# Changing an antibody Fv against a thioredoxin family protein

The target, a thioredoxin family protein from Microbacteriaceae: MKLLFFASSFCEPCIQTRAVLDQASTLVPALTIAELDAVSHEAEAERAGIRSTPTVIVLDQDDAEVFRAEGVPTLNQVLVALAKAV

The starting antibody Fv: VH: QVQLVQSGAEVKKPGASVKVSCKASGYTFTDDSINWVRQAPGQGLEWMGWIFPGLGVTNYAQKVQGRVTMTADTSTSTAYMDLRSLRSDDTAVYYCARDDYDLDRLISEPMAVWGQGTTVTVSS VL: DIVMTQTPLSLSVTPGQPASISCKSSQSLFLPNGPTQLYWYLQKPGQPPQLLIYEVSNRASGVPDRFSGSGSGTDFTLKISRVEAEDVGIYYCMQADDLSYTFGQGTKVEIK

The site centres on the target's helix from Leu75 to Lys84, which mixes hydrophobic side chains with polar Asn76 and Gln77. Nearby lie Phe67 on a strand, Val72 and Thr74 in a loop, and helical Pro13, Gln16, Gln23 and Leu27.

Binder residues are labelled VH or VL and numbered sequentially along each chain; unlabelled residues are the target's. All structures and binding outcomes here are computed predictions, not observations. Each step modifies the reference, the best design so far, and is compared with it.

## Step 1: VH Leu55→Gln, VL Asn33→Arg, VL Leu99→Tyr

VH Leu55, in CDR-H2, rests against Leu79, Leu82 and Ala83. VL Asn33 in CDR-L1 skims Pro13 and Glu70 to Val72, while VL Leu99 in CDR-L3 meets Gln23 and Leu75.

The model finds this variant less likely to bind, so the start remains the reference. VH Gln55 hydrogen-bonds to the Leu79 backbone and VL Arg33 reaches Pro13 and Gln16, but contacts with Leu82 and Leu75 disappear. Lost hydrophobic packing may outweigh the gains.

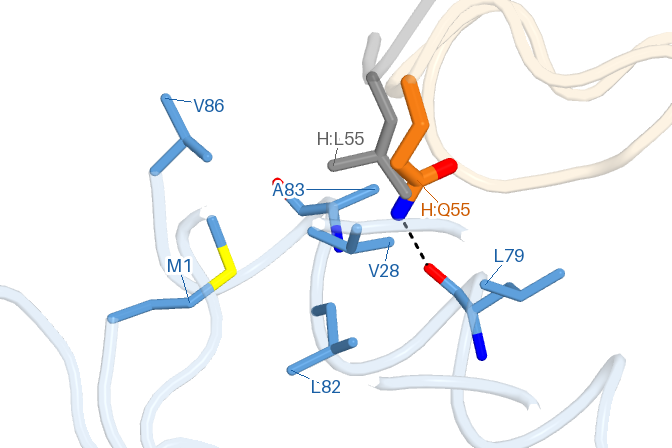
VH Leu55→Gln, with the old side chain gray, the new one orange, and target residues including Leu79, Leu82 and Ala83 blue. The close-ups each come from a single predicted structure, whose polar contacts are dashed; the text goes by what most predictions agree on, which may be fewer bonds.

## Step 2: VH Leu103→Phe, VH Ser108→Asn, VL Gly34→Leu

In CDR-H3, VH Leu103 nestles among Phe67, Gln77, Val80, Ala81 and Lys84, and VH Ser108 brushes Thr74 and Gln77. VL Gly34 grazes Val72.

Binding becomes far less likely, by the model. VH Phe103 loses Gln77, VH Asn108 makes little contact, and VL Leu34 meets Pro73 and Thr74. VH Tyr101 switches from Asn76 to Gln77, suggesting that added bulk disturbs the neighbours.

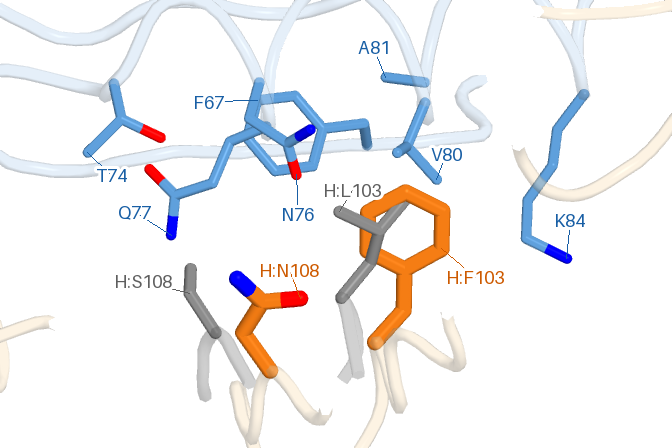
VH Leu103→Phe and VH Ser108→Asn beside Phe67, Thr74, Gln77 and Val80.

## Step 3: VH Asp31→Val, VH Leu103→Gly, VH Leu106→Val

VH Asp31, in CDR-H1, forms a salt bridge with Lys84. VH Leu103 and VH Leu106 both touch Phe67.

This design is much less likely to bind in the model. VH Val31 touches Lys84 without pairing with its charge, VH Gly103 offers only a backbone hydrogen bond to it, and VH Val106 leaves Phe67. Losing both charge pairing and hydrophobic cover probably explains the drop.

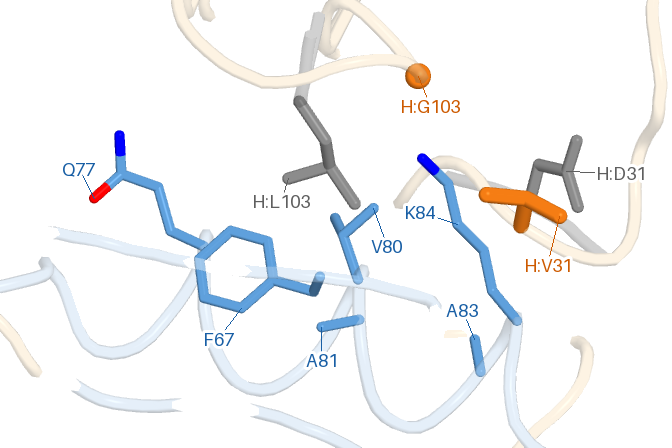
VH Leu103→Gly and VH Asp31→Val near Phe67, Val80 and Lys84.

## Step 4: VH Leu55→Tyr, VH Asp99→Trp, VH Leu103→Ser

The leucines cover the patches around Leu82 and Phe67, respectively; VH Asp99 in CDR-H3 only brushes Asn76.

The model rates binding less likely. The pose shifts, and VH Tyr55 extends to Met1, Val28 and Val86. VH Trp99 and VH Ser103 make only glancing contact, and VH Tyr101 loses Asn76. Gains at the edge apparently cannot repay losses at the centre.

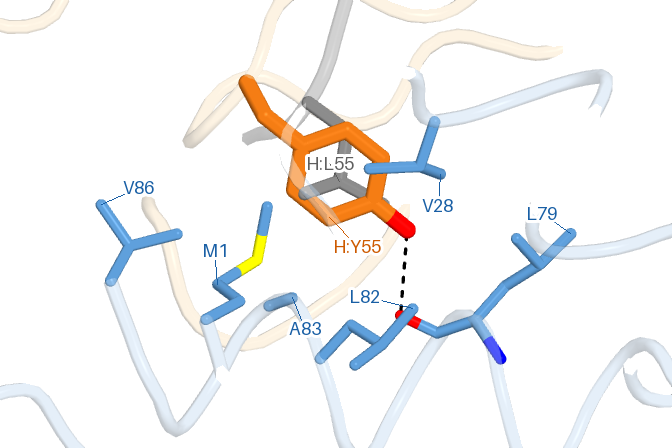
VH Leu55→Tyr among Met1, Val28, Leu82 and Val86.

## Step 5: VH Leu55→Phe, VH Leu103→Val, VH Leu106→Val

These leucines span the helix from Gln77 to Lys84, with the CDR-H3 pair also covering Phe67.

Predicted binding is far less likely. VH Phe55 adds Met1 and Val28, but VH Val103 loses Gln77 and Ala81, VH Val106 loses Phe67, and the hydrogen bond from VH Tyr101 to Asn76 breaks. Valine, though hydrophobic, may be too short here.

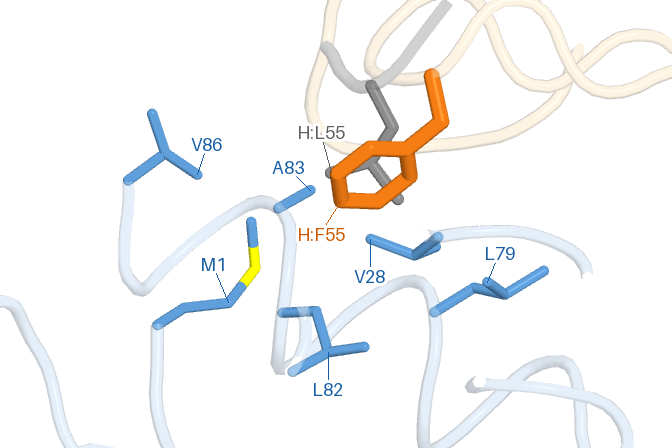
VH Leu55→Phe beside Met1, Val28, Leu79 and Leu82.

## Step 6: VH Tyr101→Phe, VH Leu103→Phe, VL Leu99→Phe

VH Tyr101 hydrogen-bonds to Asn76 and touches Val80. VH Leu103 lies between Phe67 and the helix, and VL Leu99 against Gln23 and Leu75.

By the model, the variant is less likely to bind. VH Phe101 leaves Asn76 for Phe67 and Gln77, VH Phe103 again misses Gln77, and VL Phe99 keeps its partners. Neighbouring rings may suit this surface less well than the original pair.

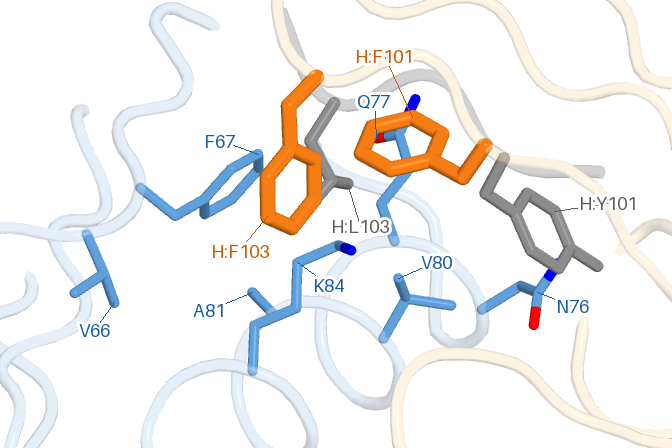
VH Leu103→Phe and VH Tyr101→Phe near Phe67, Asn76, Gln77 and Val80.

## Step 7: VH Leu55→Ile, VH Ser108→Asn, VL Asn33→Asp

VH Leu55 covers Leu79, Leu82 and Ala83; VH Ser108 and VL Asn33 lightly touch Thr74 and Val72, respectively.

The modelled likelihood of binding is about unchanged, and the reference stays. VH Ile55 trades Leu82 for Met1, VH Asn108 skims Gln77, and VL Asp33 hydrogen-bonds to the Val72 backbone. Small gains and losses may cancel.

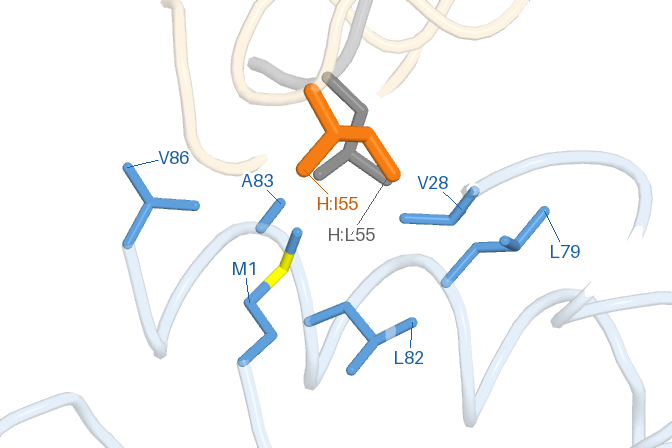
VH Leu55→Ile near Met1, Leu79, Leu82 and Ala83.

## Step 8: VH Phe52→His, VH Leu103→Met, VL Asn33→Ile

VH Phe52, in CDR-H2, lies across Asn76, Leu79 and Val80. VH Leu103 also touches Val80, while VL Asn33 sits loosely by Pro13.

The model judges binding far less likely and cannot place the Fv reliably. Disturbing two central hydrophobic residues is a plausible cause, but there are no dependable contacts to check.

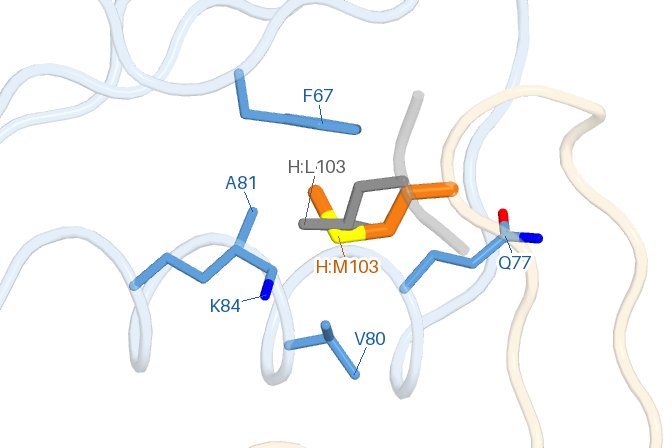
VH Leu103→Met with Phe67, Gln77, Val80 and Lys84.

## Step 9: VH Leu55→Phe, VH Val57→Ile, VL Tyr101→Leu

VH Leu55 touches Leu79 through its side chain, VH Val57 meets Leu27, and VL Tyr101 in CDR-L3 hydrogen-bonds to Asn76.

This combination is predicted to be less likely to bind. VH Phe55 exchanges Leu79 for Val28, and VH Ile57 picks up Leu79. VL Leu101 has no lasting contact, so the missing hydrogen bond is a reasonable suspect.

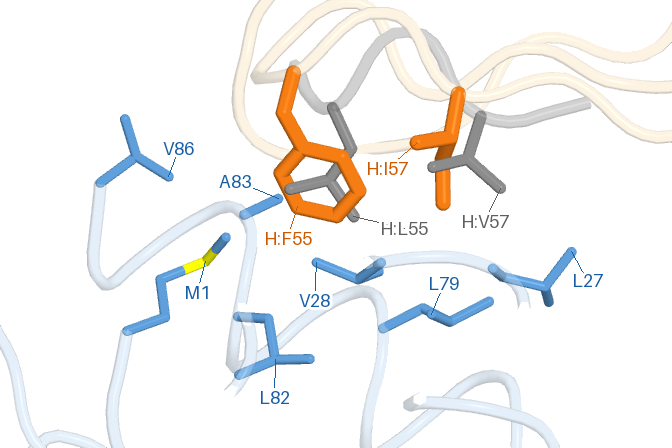
VH Leu55→Phe and VH Val57→Ile near Leu27, Val28, Leu79 and Leu82.

## Step 10: VH Trp50→Tyr, VH Leu55→Lys, VH Leu106→Tyr

VH Trp50, in CDR-H2, shares Leu79 with VH Leu55. VH Leu106 leans on Phe67.

Binding is much less likely, according to the model, and the pose is uncertain. Lysine's charge may be unwelcome on a hydrophobic patch, though the changes cannot be separated.

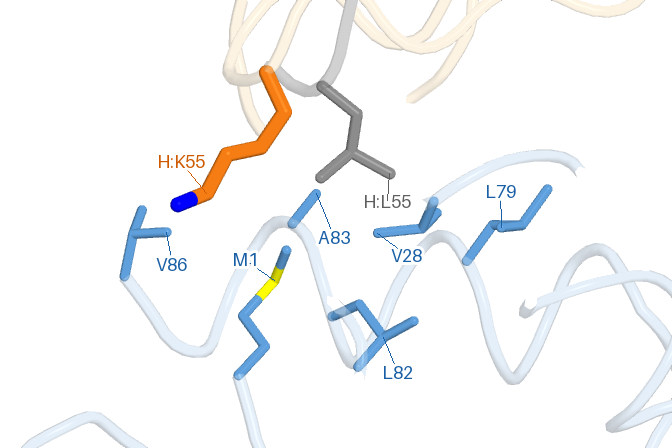
VH Leu55→Lys with Leu79, Leu82 and Ala83.

## Step 11: VH Ser108→Asp, VL Asn33→Glu, VL Leu99→Asn

VH Ser108 hovers by Thr74 and Gln77, VL Asn33 skims Pro13, and VL Leu99 touches Gln23 and Leu75.

The model makes this design more likely to bind, and it becomes the reference. VH Asp108 hydrogen-bonds to Thr74 and Gln77, which asparagine never did; a carboxylate plausibly suits these donors. VL Glu33 settles against Pro13 and VL Asn99 retains Leu75, so either may also contribute.

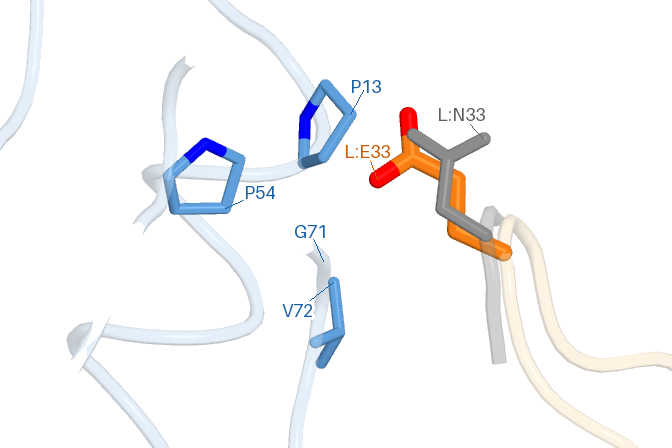
VL Asn33→Glu beside Pro13, Gly71 and Val72.

## Step 12: VH Gly54→Val, VL Glu33→Asn, VL Gln37→Glu

VH Gly54 in CDR-H2 grazes Val86. In CDR-L1, VL Glu33 touches Pro13 and VL Gln37 now only brushes Thr74.

The variant is about as likely to bind, by the model, and is not kept. VH Val54 reaches Ala83 and Val86, VL Glu37 meets Thr74, and VL Asn33 swaps Pro13 for a backbone hydrogen bond with Val72. That swap could offset gains, but the contacts do not settle it.

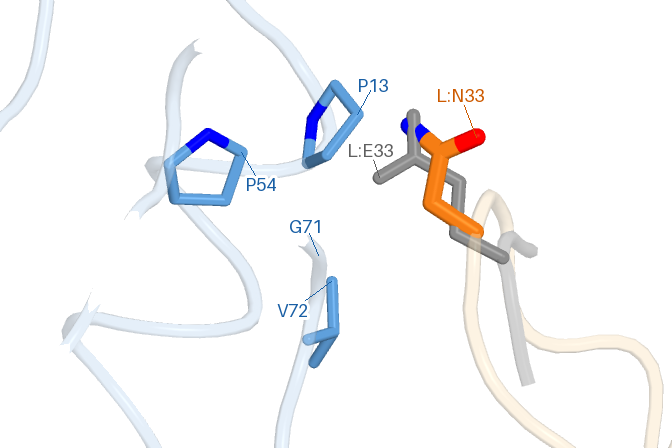
VL Glu33→Asn beside Pro13, Gly71 and Val72.

## Step 13: VH Asp31→Glu, VH Phe52→Tyr, VH Leu103→Arg

VH Asp31 pairs with Lys84, VH Phe52 covers Asn76, Leu79 and Val80, and VH Leu103 sits between Phe67 and Lys84.

The predicted chance of binding falls. VH Tyr52 adds a hydrogen bond to Asn76, but VH Glu31 loses the salt bridge. VH Arg103 gives up leucine's packing and brings positive charge near Lys84, probably causing repulsion.

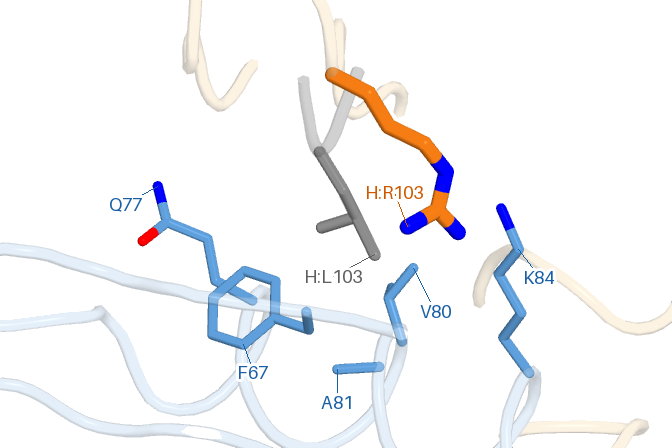
VH Leu103→Arg near Phe67, Val80 and Lys84.

## Step 14: VH Gly54→Val, VH Pro110→Leu, VL Pro32→Glu

VH Gly54 lies close to Val86, VH Pro110 in CDR-H3 has no stable contact, and VL Pro32 touches Gln16.

Binding is more likely in the model, and all three changes enter the reference. VH Val54 meets Ala83, VH Leu110 brushes Asn76, and VL Glu32 touches Pro13 while its backbone hydrogen-bonds to Gln16. Unlike proline, glutamate has a backbone NH and allows more flexibility, which may help.

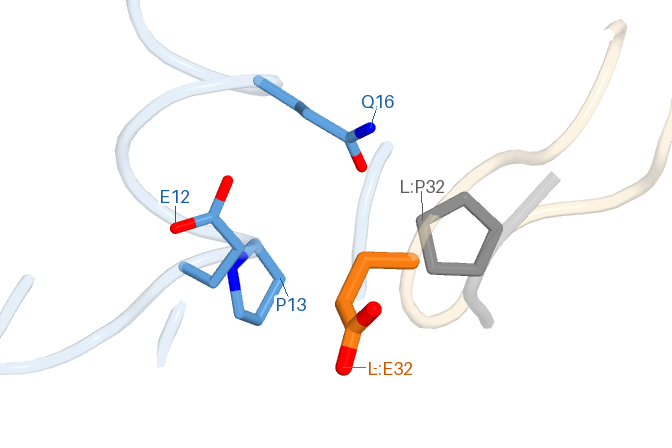
VL Pro32→Glu beside Glu12, Pro13 and Gln16.

## Step 15: VH Val54→Met, VH Thr58→Ile, VH Tyr101→Leu

VH Val54 touches Ala83, VH Thr58 skims Leu27, and VH Tyr101 contacts Val80 and hydrogen-bonds to Asn76.

The model sees little difference in the likelihood of binding, so the reference stands. VH Met54 and VH Ile58 make only faint contact. VH Leu101 fits against Asn76, Gln77 and Val80, suggesting that this hydrogen bond is dispensable when packing with Asn76 survives.

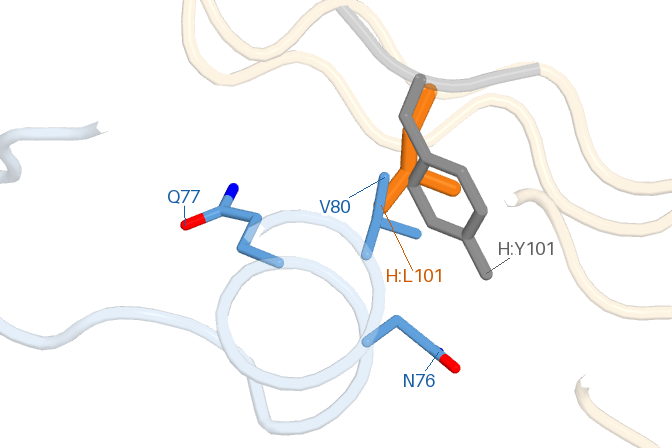
VH Tyr101→Leu against Asn76, Gln77 and Val80.

## Step 16: VH Trp50→Val, VL Gln37→Glu, VL Asp97→Phe

VH Trp50 rests on Leu79, VL Gln37 grazes Thr74, and VL Asp97 in CDR-L3 has no consistent target contact.

This design is more likely to bind, by the model, and takes over as the reference. VL Glu37 meets Thr74, while neither VH Val50 nor VL Phe97 holds a contact. VL Leu31 gains Gln16 and Val72, and VL Asn99 hydrogen-bonds to Gln23. The benefit may be indirect, through resettling of the VL loops.

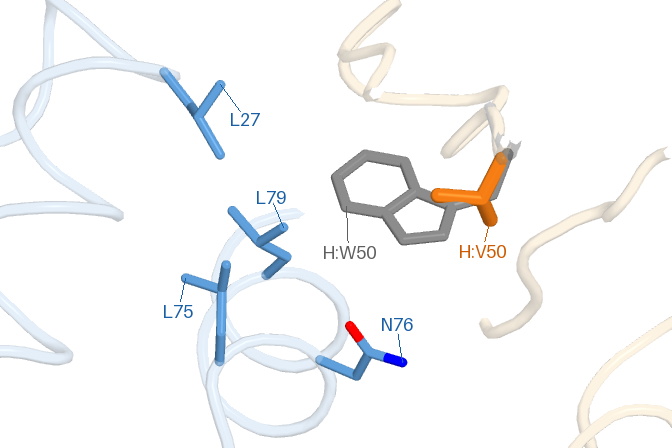
VH Trp50→Val with Leu27, Leu75, Asn76 and Leu79.

## Step 17: VH Val54→Ile, VL Leu31→Phe, VL Gly34→Val

VH Val54 touches Ala83, VL Leu31 spans Gln16 and Val72, and VL Gly34 lies just off Val72.

The model finds binding less likely, and the changes are dropped. VH Ile54 adds Val86, and VL Val34 takes over Val72 from VL Phe31. However, VL Glu33 loses its backbone hydrogen bond to Val72, and VL Glu32 leaves Pro13 and approaches the like-charged Glu12. Extra bulk probably distorts CDR-L1.

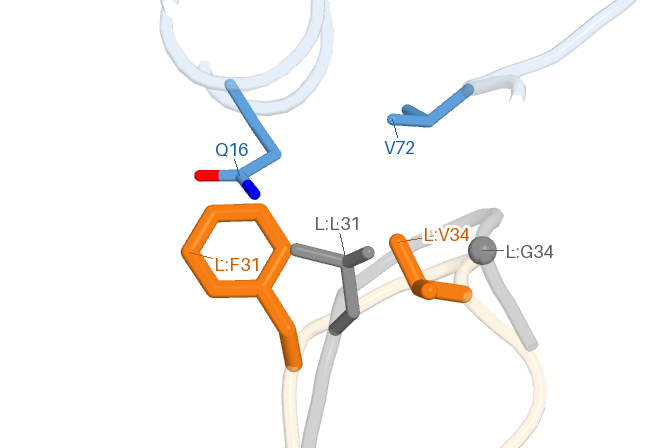
VL Leu31→Phe and VL Gly34→Val beside Gln16 and Val72.

## The final design

The best design comes from step 16 and carries the changes of steps 11, 14 and 16. The model places it confidently and rates it far more likely to bind than the start.

Its sequences: VH: QVQLVQSGAEVKKPGASVKVSCKASGYTFTDDSINWVRQAPGQGLEWMGVIFPVLGVTNYAQKVQGRVTMTADTSTSTAYMDLRSLRSDDTAVYYCARDDYDLDRLIDELMAVWGQGTTVTVSS VL: DIVMTQTPLSLSVTPGQPASISCKSSQSLFLEEGPTELYWYLQKPGQPPQLLIYEVSNRASGVPDRFSGSGSGTDFTLKISRVEAEDVGIYYCMQAFDNSYTFGQGTKVEIK

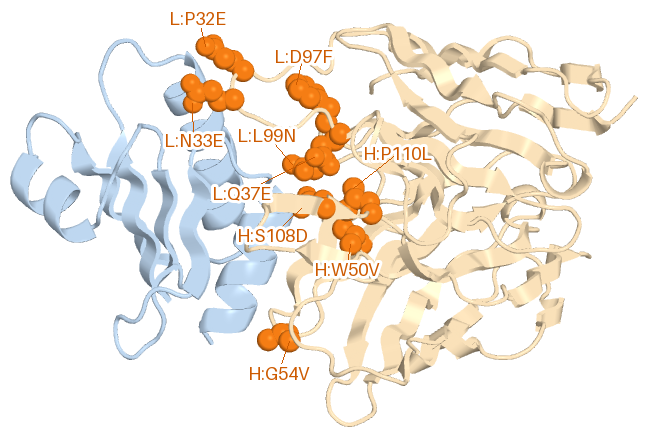
The final complex, with the target pale blue, the binder pale orange, and side chains that differ from the start as orange spheres.

## What this target wants

Because changes come in groups, preferences at single positions are inferences. The predictions favor hydrophobic cover for the helix and Phe67: VH Phe52 over Leu79 and Val80, VH Val54 at Ala83, leucine or perhaps isoleucine at VH 55, and leucines at VH 103 and 106. Every variant replacing VH Leu103 fares worse. VH 101 accepts tyrosine or leucine, and VH Trp50 appears dispensable.

Around this core, they favor polar partners: VH Asp108 for Thr74 and Gln77, VL Tyr101 for Asn76, VL Asn99 for Gln23, and VH Asp31 near Lys84. In CDR-L1, they favor VL Leu31 against Gln16 and Val72, with VL Glu32 and VL Glu33 by Pro13 and VL Glu37 by Thr74.

They disfavor shrinking the CDR-H3 leucines, placing positive charge beside Lys84, putting aromatic or polar residues at VH 55, and enlarging VL Gly34.